Our starting design is a 77-residue helical minibinder, modelled against a NIPSNAP domain-containing protein from Pseudomonadota. Its second and third helices lie across a site made of the target's helices and neighbouring strands.

The target reads: MIVDERTYTIAPGLLSEYLAEHLRVALPIMRKHLGEPFAYFTTETGELNQFVHLWRYENMADRETRREALYRDADWLDYRRSTGERGWVRHQHNRLLKSLAGAPTALAEGRHDAR

The starting binder reads: SDDDDNRRDYRLLRRMAALLRRLAAQGDPDFAPAYRAFARVFAPYVDRNRDNPDDADFQQAARLFSRYDQIYDFQQQ

The two are predicted to dock like this:
């Protein structure tokens, strides 16, 4: 099991607008291909105006397969065209995390099995 | 053998990363299919080596993958 920890830095003053459109439009499309998100956060302190979203995959091959299906979805292409012109995302970064064998799962409430 | 496969795949990943570097620098549309080929080699390589995180070749391959994964990801936004 791997987790893709994605951090998007949003332009100051635009975070609420970005999140509303993400939840309304992007999330349903992503859910179709990637399943339920592992977790969604915004930063409370530290570097502000960041959206942190985590996605669980069985392995790297699973991630590539599902991500490619998402990127070919016509609704995703339409969303990308629309949002690319709005200048919401200043930076994006990710880390691919693997579970520790025998360690506690990361799932406490929004349950995805970490086996 | 797995050691031979790992050495072969590591050398291939390095050559593919060199191509990705050039294509990214040029804004070449061939970056996307080149990245996908790179990811297809990287995926089984990382799965075979996930229990040996201190291996120097693995760590270098992971750094190269991280760089081009982020570029690809940004292009798909």
């Amino acid at each position: 099991m791997i987790v893709d920890e994605r951090t998007y830095t949003i332009a100051p003053g635009l975070l609420s607008e970005y999140l509303a459109e993400h939840l309304r439009v992007a999330l349903p499309i992503m859910r179709k291909h990637l399943g339920e998100p592992f977790a969604y956060f915004t930063t409370e302190t530290g570097e502000l105006n960041q959206f942190v979203h985590l996605w669980r995959y069985e392995n790297m091959a699973d991630r590539e397969t599902r991500r490619e299906a998402l990127y070919r979805d016509a609704d995703w292409l339409d969303y990308r065209r629309s949002t690319g012109e709005r200048g919401w995302v200043r930076h994006q970064h990710n880390r691919l995390l693997k579970s520790l064998a025998g360690a506690p799962t990361a799932l406490a409430e929004g349950r995805h099995d970490a086996r | 053998s797995d050691d031979d496969d790992n050495r072969r795949d590591y050398r291939l990943l390095r050559r593919m990363a060199a191509l990705l570097r050039r294509l990214a620098a040029q804004g070449d549309p061939d970056f996307a299919p080149a990245y996908r080929a790179f990811a297809r080699v990287f995926a089984p390589y990382v799965d075979r080596n996930r229990d040996n995180p201190d291996d120097a070749d693995f760590q270098q391959a992971a750094r190269l993958f991280s760089r081009y994964d982020q570029i690809y990801d940004f292009q798909q936004q």

The binder's Phe42, Ala43, Val46 and Phe65 gather around target Met60, while its Asp69 and Asp73 face a group of target arginines. Every structure and outcome here comes from computation, and none from an assay. We compare each variant with the reference, meaning the best design so far.

We begin with p.Pro53Asp, in a binder loop where the proline only grazes target Lys98. Computed for this change: tighter binding to the target. The aspartate forms a salt bridge with Lys98, which probably explains the gain, and we carry it forward.

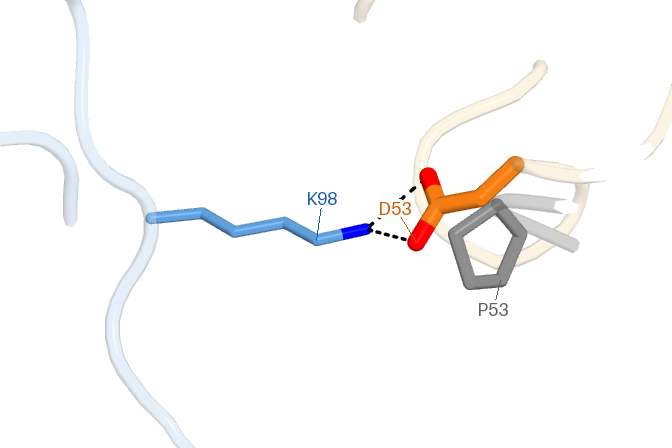
The p.Pro53Asp change beside target Lys98, with the old side chain gray, the new one orange and the target's residues blue. Here and below, any dashes link polar atoms that lie close in one sampled model; only those that persist from model to model count as bonds in the text.

Next comes p.Ala39Arg + p.Asp73Asn. Ala39 rests against target Glu64, while Asp73 pairs with target Arg6 and Arg67 and hydrogen-bonds to Tyr71 and Gln92. The short version: likely worse binding. Arg39 gains salt bridges to target Glu64 and Glu68, but Asn73 loses both of its own, instead touching Arg6 and hydrogen-bonding to target Asn94. Removing that negative charge may be the cost, though we cannot separate the two changes.

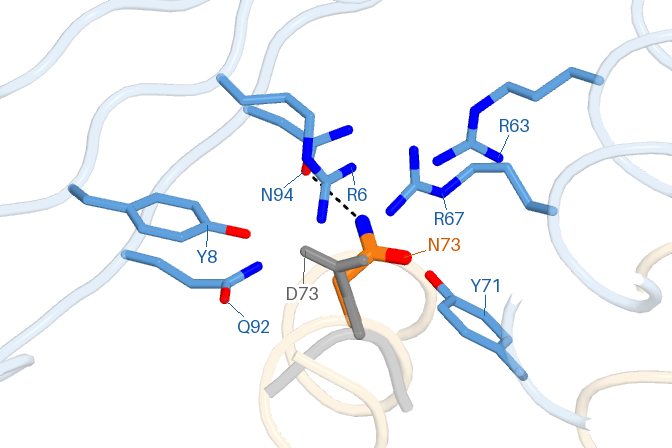
The p.Asp73Asn change among target Arg6, Arg63, Arg67, Tyr71, Gln92 and Asn94.

In p.Ala43Arg, we replace an alanine nestled against target Met60 and Ala61. Here, predicted binding gets worse. The arginine keeps both contacts and adds a salt bridge to target Glu64, but binder Ala39 loses touch with that glutamate. Perhaps the long side chain disturbs a close fit.

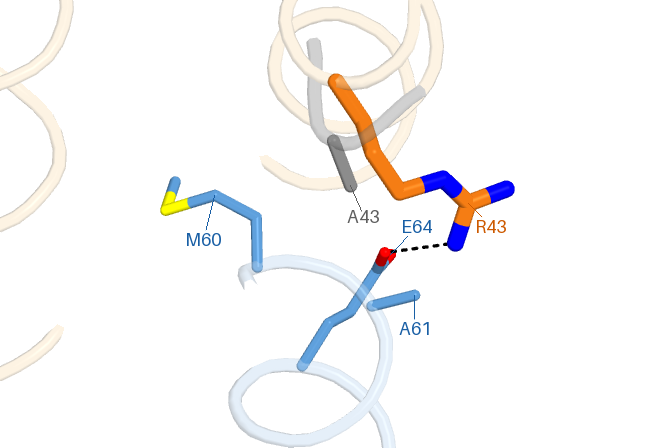
The p.Ala43Arg change near target Met60, Ala61 and Glu64.

With p.Phe65Ala, we remove a ring that leans on target Met60. Think of it as neutral for predicted binding. The alanine has no lasting contact with the target, so the ring seems to contribute little here.

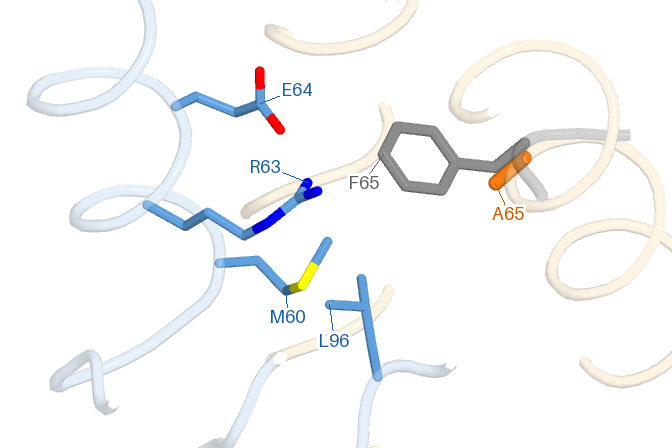
The p.Phe65Ala change near target Met60, Arg63, Glu64 and Leu96.

Now take p.Ala39Arg + p.Ala61Leu. Ala39 touches target Glu64, and the binder's own Ala61 has no consistent partner on the target. Should the binder carry both changes, its affinity is expected to fall sharply. The modelled complex is too uncertain for us to read its contacts or blame either change alone.

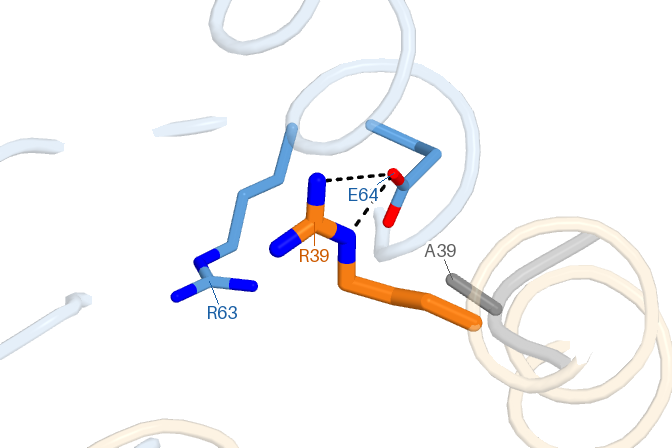
The p.Ala39Arg change, with target Arg63 and Glu64.

We return to the ring against target Met60 with p.Phe65Tyr. Computed for this variant: essentially unaltered binding. The tyrosine touches target Met60 and Leu96 and hydrogen-bonds to Arg63 and Glu64. Since neither trimming the ring nor adding contacts matters much, this position appears tolerant.

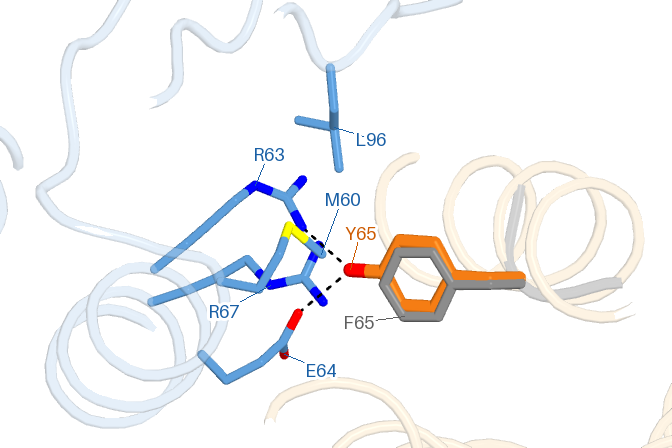
The p.Phe65Tyr change among target Met60, Arg63, Glu64, Arg67 and Leu96.

Further along that helix, p.Phe74Arg replaces a ring lying against target Gln92. In short: likely no change in binding. The arginine lies against Gln92 too, suggesting that this contact does not require an aromatic residue. The reference still differs from the start only by Asp53.

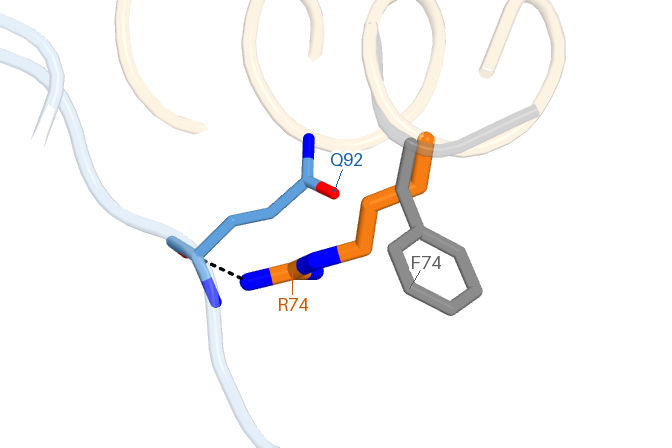
The p.Phe74Arg change beside target Gln92.

Consider p.Ala39Tyr, at the alanine that touches target Glu64. With this change, modelled binding gets better. The tyrosine lies against target Met60 and Glu64 and hydrogen-bonds to Arg63 and the Met60 backbone, while binder Arg40 gains a salt bridge to Glu64. The ring probably fills space and delivers its hydroxyl to polar partners. Tyr39 joins the reference.

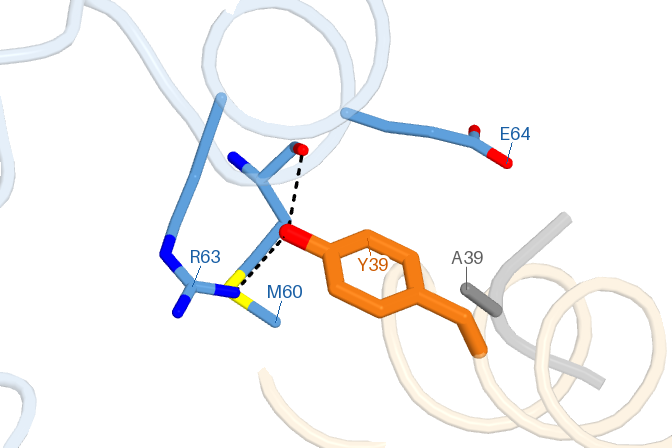
The p.Ala39Tyr change with target Met60, Arg63 and Glu64.

Then p.Tyr39Lys replaces that tyrosine, with its contacts to target Met60, Arg63 and Glu64. Think of this as a predicted downgrade to binding. The lysine forms salt bridges with target Glu64 and Glu68, but the hydrogen bonds go, as do binder Arg40's salt bridge and Phe42's contact with Met60. Charge pairing apparently cannot make up for the tyrosine's fit.

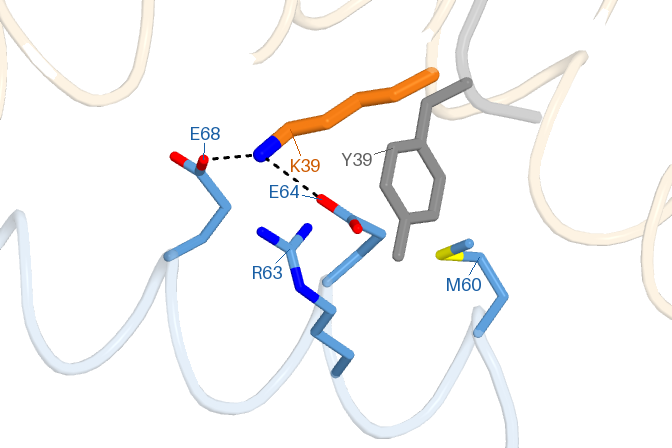
The p.Tyr39Lys change near target Met60, Arg63, Glu64 and Glu68.

Near the binder's end we have p.Gln76Ala. The glutamine touches target Tyr71 and makes backbone hydrogen bonds with Trp76 and Arg80. Should the binder carry alanine, its affinity is predicted to hold steady. The Tyr71 contact survives and those hydrogen bonds do not, so they seem dispensable.

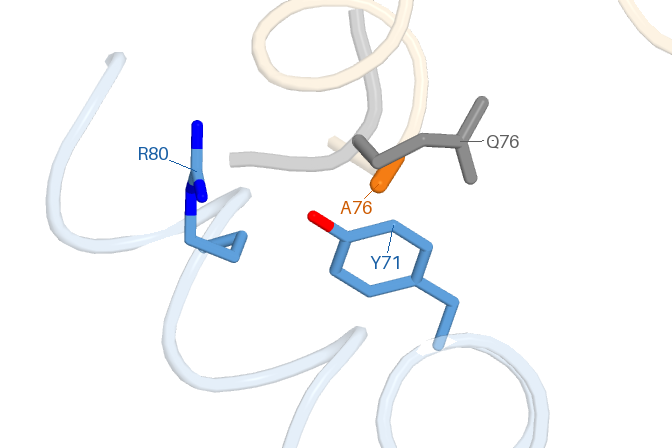
The p.Gln76Ala change near target Tyr71 and Arg80.

In p.Arg36Tyr, the outgoing arginine touches target Glu68 and forms a salt bridge with it. Computed for this change: about the same binding. The tyrosine lies against target Glu64 and Glu68. Either the salt bridge is worth little, or the new packing offsets its loss.

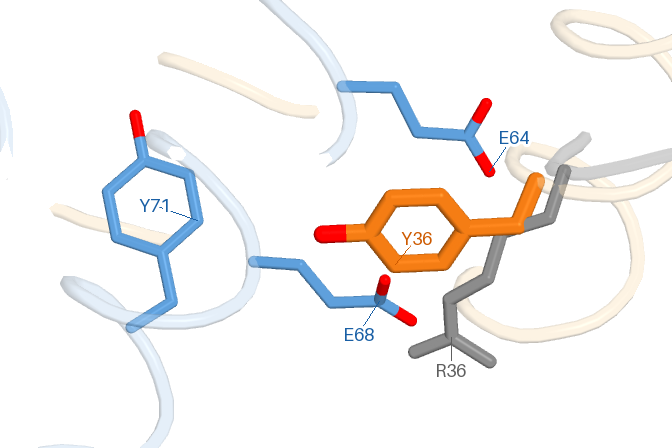
The p.Arg36Tyr change near target Glu64, Glu68 and Tyr71.

Now p.Asp69Met, where the aspartate pairs with target Arg63 and hydrogen-bonds to Asn94. The short version: likely far better binding. Methionine settles against Asn94 and Leu96 on the target's strand. Binder Gln70 and Asp73 make new contacts with Asn94, and Phe74 reaches target His91, although Asp73 loses its bridge to Arg67. This spot probably suits a flexible, nonpolar side chain better than a charge that is costly to strip of water. We keep Met69.

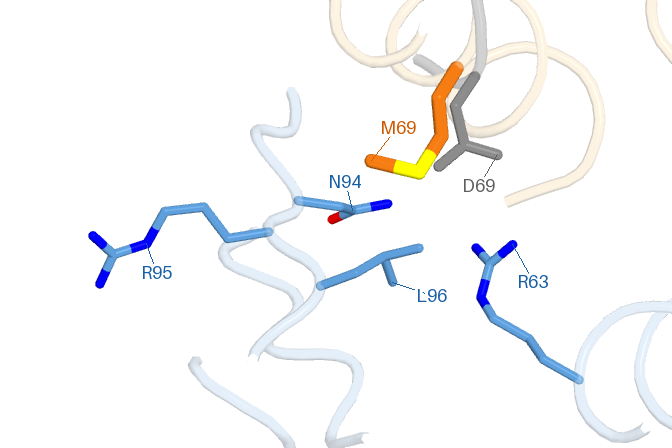
The p.Asp69Met change among target Arg63, Asn94, Arg95 and Leu96.

With p.Phe58Tyr, we alter a residue that has no regular contact with the target. Predicted binding stays where it was. The tyrosine finds no partner either, consistent with a position outside the interface.

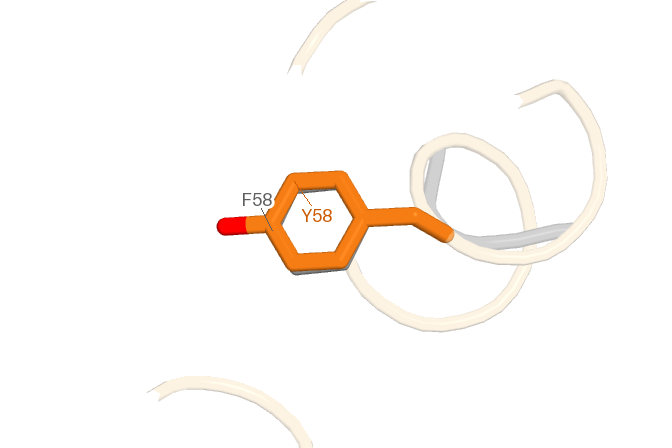
The p.Phe58Tyr change, with no target residue close enough to be drawn.

Next, p.Met69Gln replaces the methionine lying against target Asn94 and Leu96. Think of it as a step down in expected binding. Glutamine keeps only the Leu96 contact, and binder Ala43 loses touch with target Met60. Glutamine is uncharged and similar in length, so methionine's advantage probably lies in its nonpolar character, beyond simply lacking a charge.

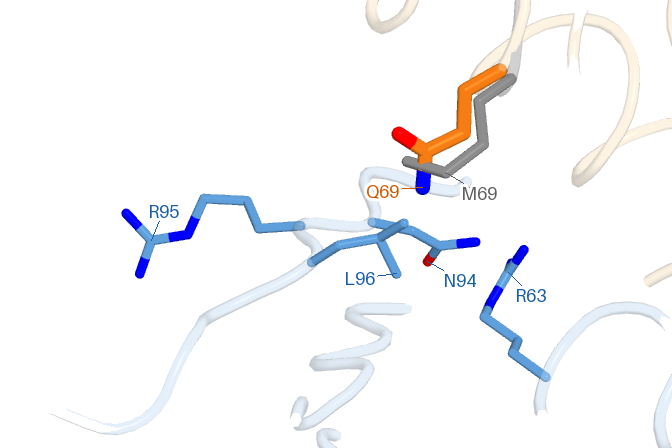
The p.Met69Gln change among target Arg63, Asn94, Arg95 and Leu96.

Take p.Arg36Leu + p.Val46Ala. In the reference, Arg36 rests on target Glu68 and Val46 just brushes target Met60. Should the binder carry this pair, its affinity is predicted to rise. Leu36 still rests on Glu68, Ala46 makes no lasting contact, and binder Phe65 lets go of target Leu96. The contacts do not explain the gain, and neither change can claim it alone. Both enter the reference.

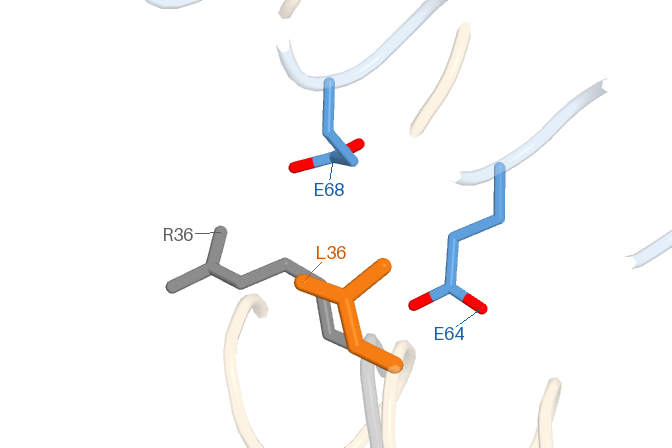
The p.Arg36Leu change near target Glu64 and Glu68.

In p.Tyr39Phe, we remove just the hydroxyl from a tyrosine that lies against target Met60 and Glu64 and hydrogen-bonds to Arg63 and the Met60 backbone. Computed for this change: much weaker binding. Phenylalanine keeps the packing but loses both hydrogen bonds, which strongly suggests that the hydroxyl is central to what tyrosine offers here.

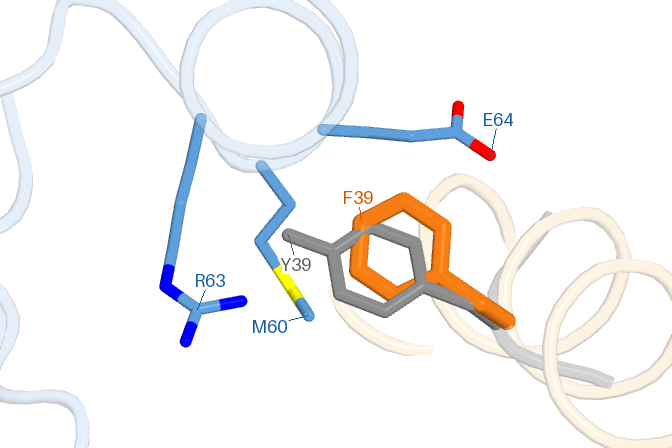
The p.Tyr39Phe change with target Met60, Arg63 and Glu64.

We turn to p.Phe42Tyr + p.Gln77Glu. Phe42 leans on target Met60, while Gln77 touches target Arg80 and makes backbone hydrogen bonds with Arg6, Tyr8 and Arg67. The short version: likely worse binding. Tyr42 stays on Met60, and Glu77 forms salt bridges with Arg6 and Arg67, hydrogen-bonds to target Tyr8, Tyr71 and Gln92, and touches Tyr71 and Trp76. However, binder Tyr39 loses its hydrogen bond to target Arg63. That loss may outweigh the additions, though we cannot say which change causes it.

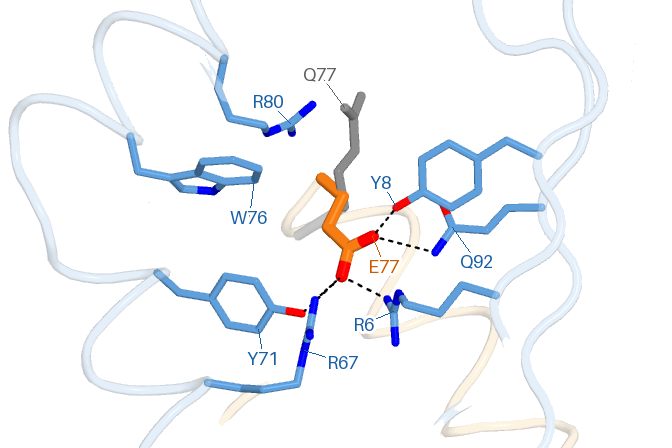
The p.Gln77Glu change among target Arg6, Tyr8, Arg67, Tyr71, Trp76, Arg80 and Gln92.

The best design overall therefore carries p.Arg36Leu + p.Ala39Tyr + p.Val46Ala + p.Pro53Asp + p.Asp69Met. It is predicted to bind far better than the start, with a confidently modelled interface.

Its sequence reads: SDDDDNRRDYRLLRRMAALLRRLAAQGDPDFAPAYLAFYRVFAPYADRNRDNDDDADFQQAARLFSRYMQIYDFQQQ

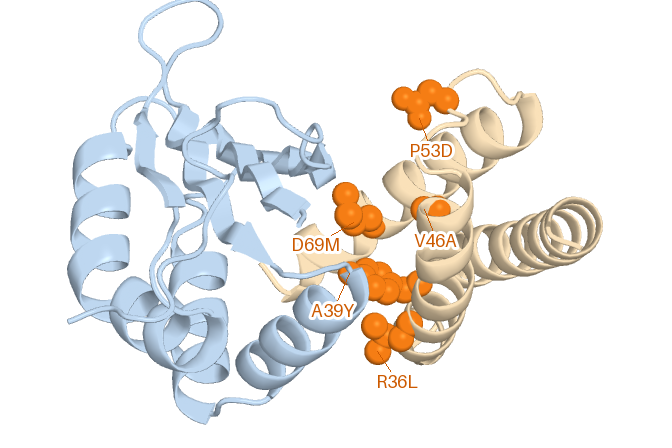
The whole final complex, with the target pale blue, the binder pale orange and the side chains that differ from the start as orange spheres.

So what does this target want? The predictions favor tyrosine at binder position 39, with its ring against target Met60 and Glu64 and its hydroxyl available to Arg63 and the Met60 backbone. They favor nonpolar methionine at 69, against target Asn94 and Leu96, and aspartate at 53, opposite target Lys98. Alanine is preferred to arginine at 43, beside target Met60. Leu36 and Ala46 are favored as a pair. Keeping Phe42, Asp73 and Gln77 is prudent, though each was changed only alongside another residue. Positions 58, 65, 74 and 76 tolerate the replacements tried.

The predictions argue against phenylalanine or lysine at 39, aspartate or glutamine at 69, and adding positive charge merely because target Glu64 and Glu68 are nearby. Every variant that adds a basic residue at 39 or 43 fares worse, even where new salt bridges form. On this surface, the models favor close nonpolar packing and well-placed polar bonds over simply adding contacts.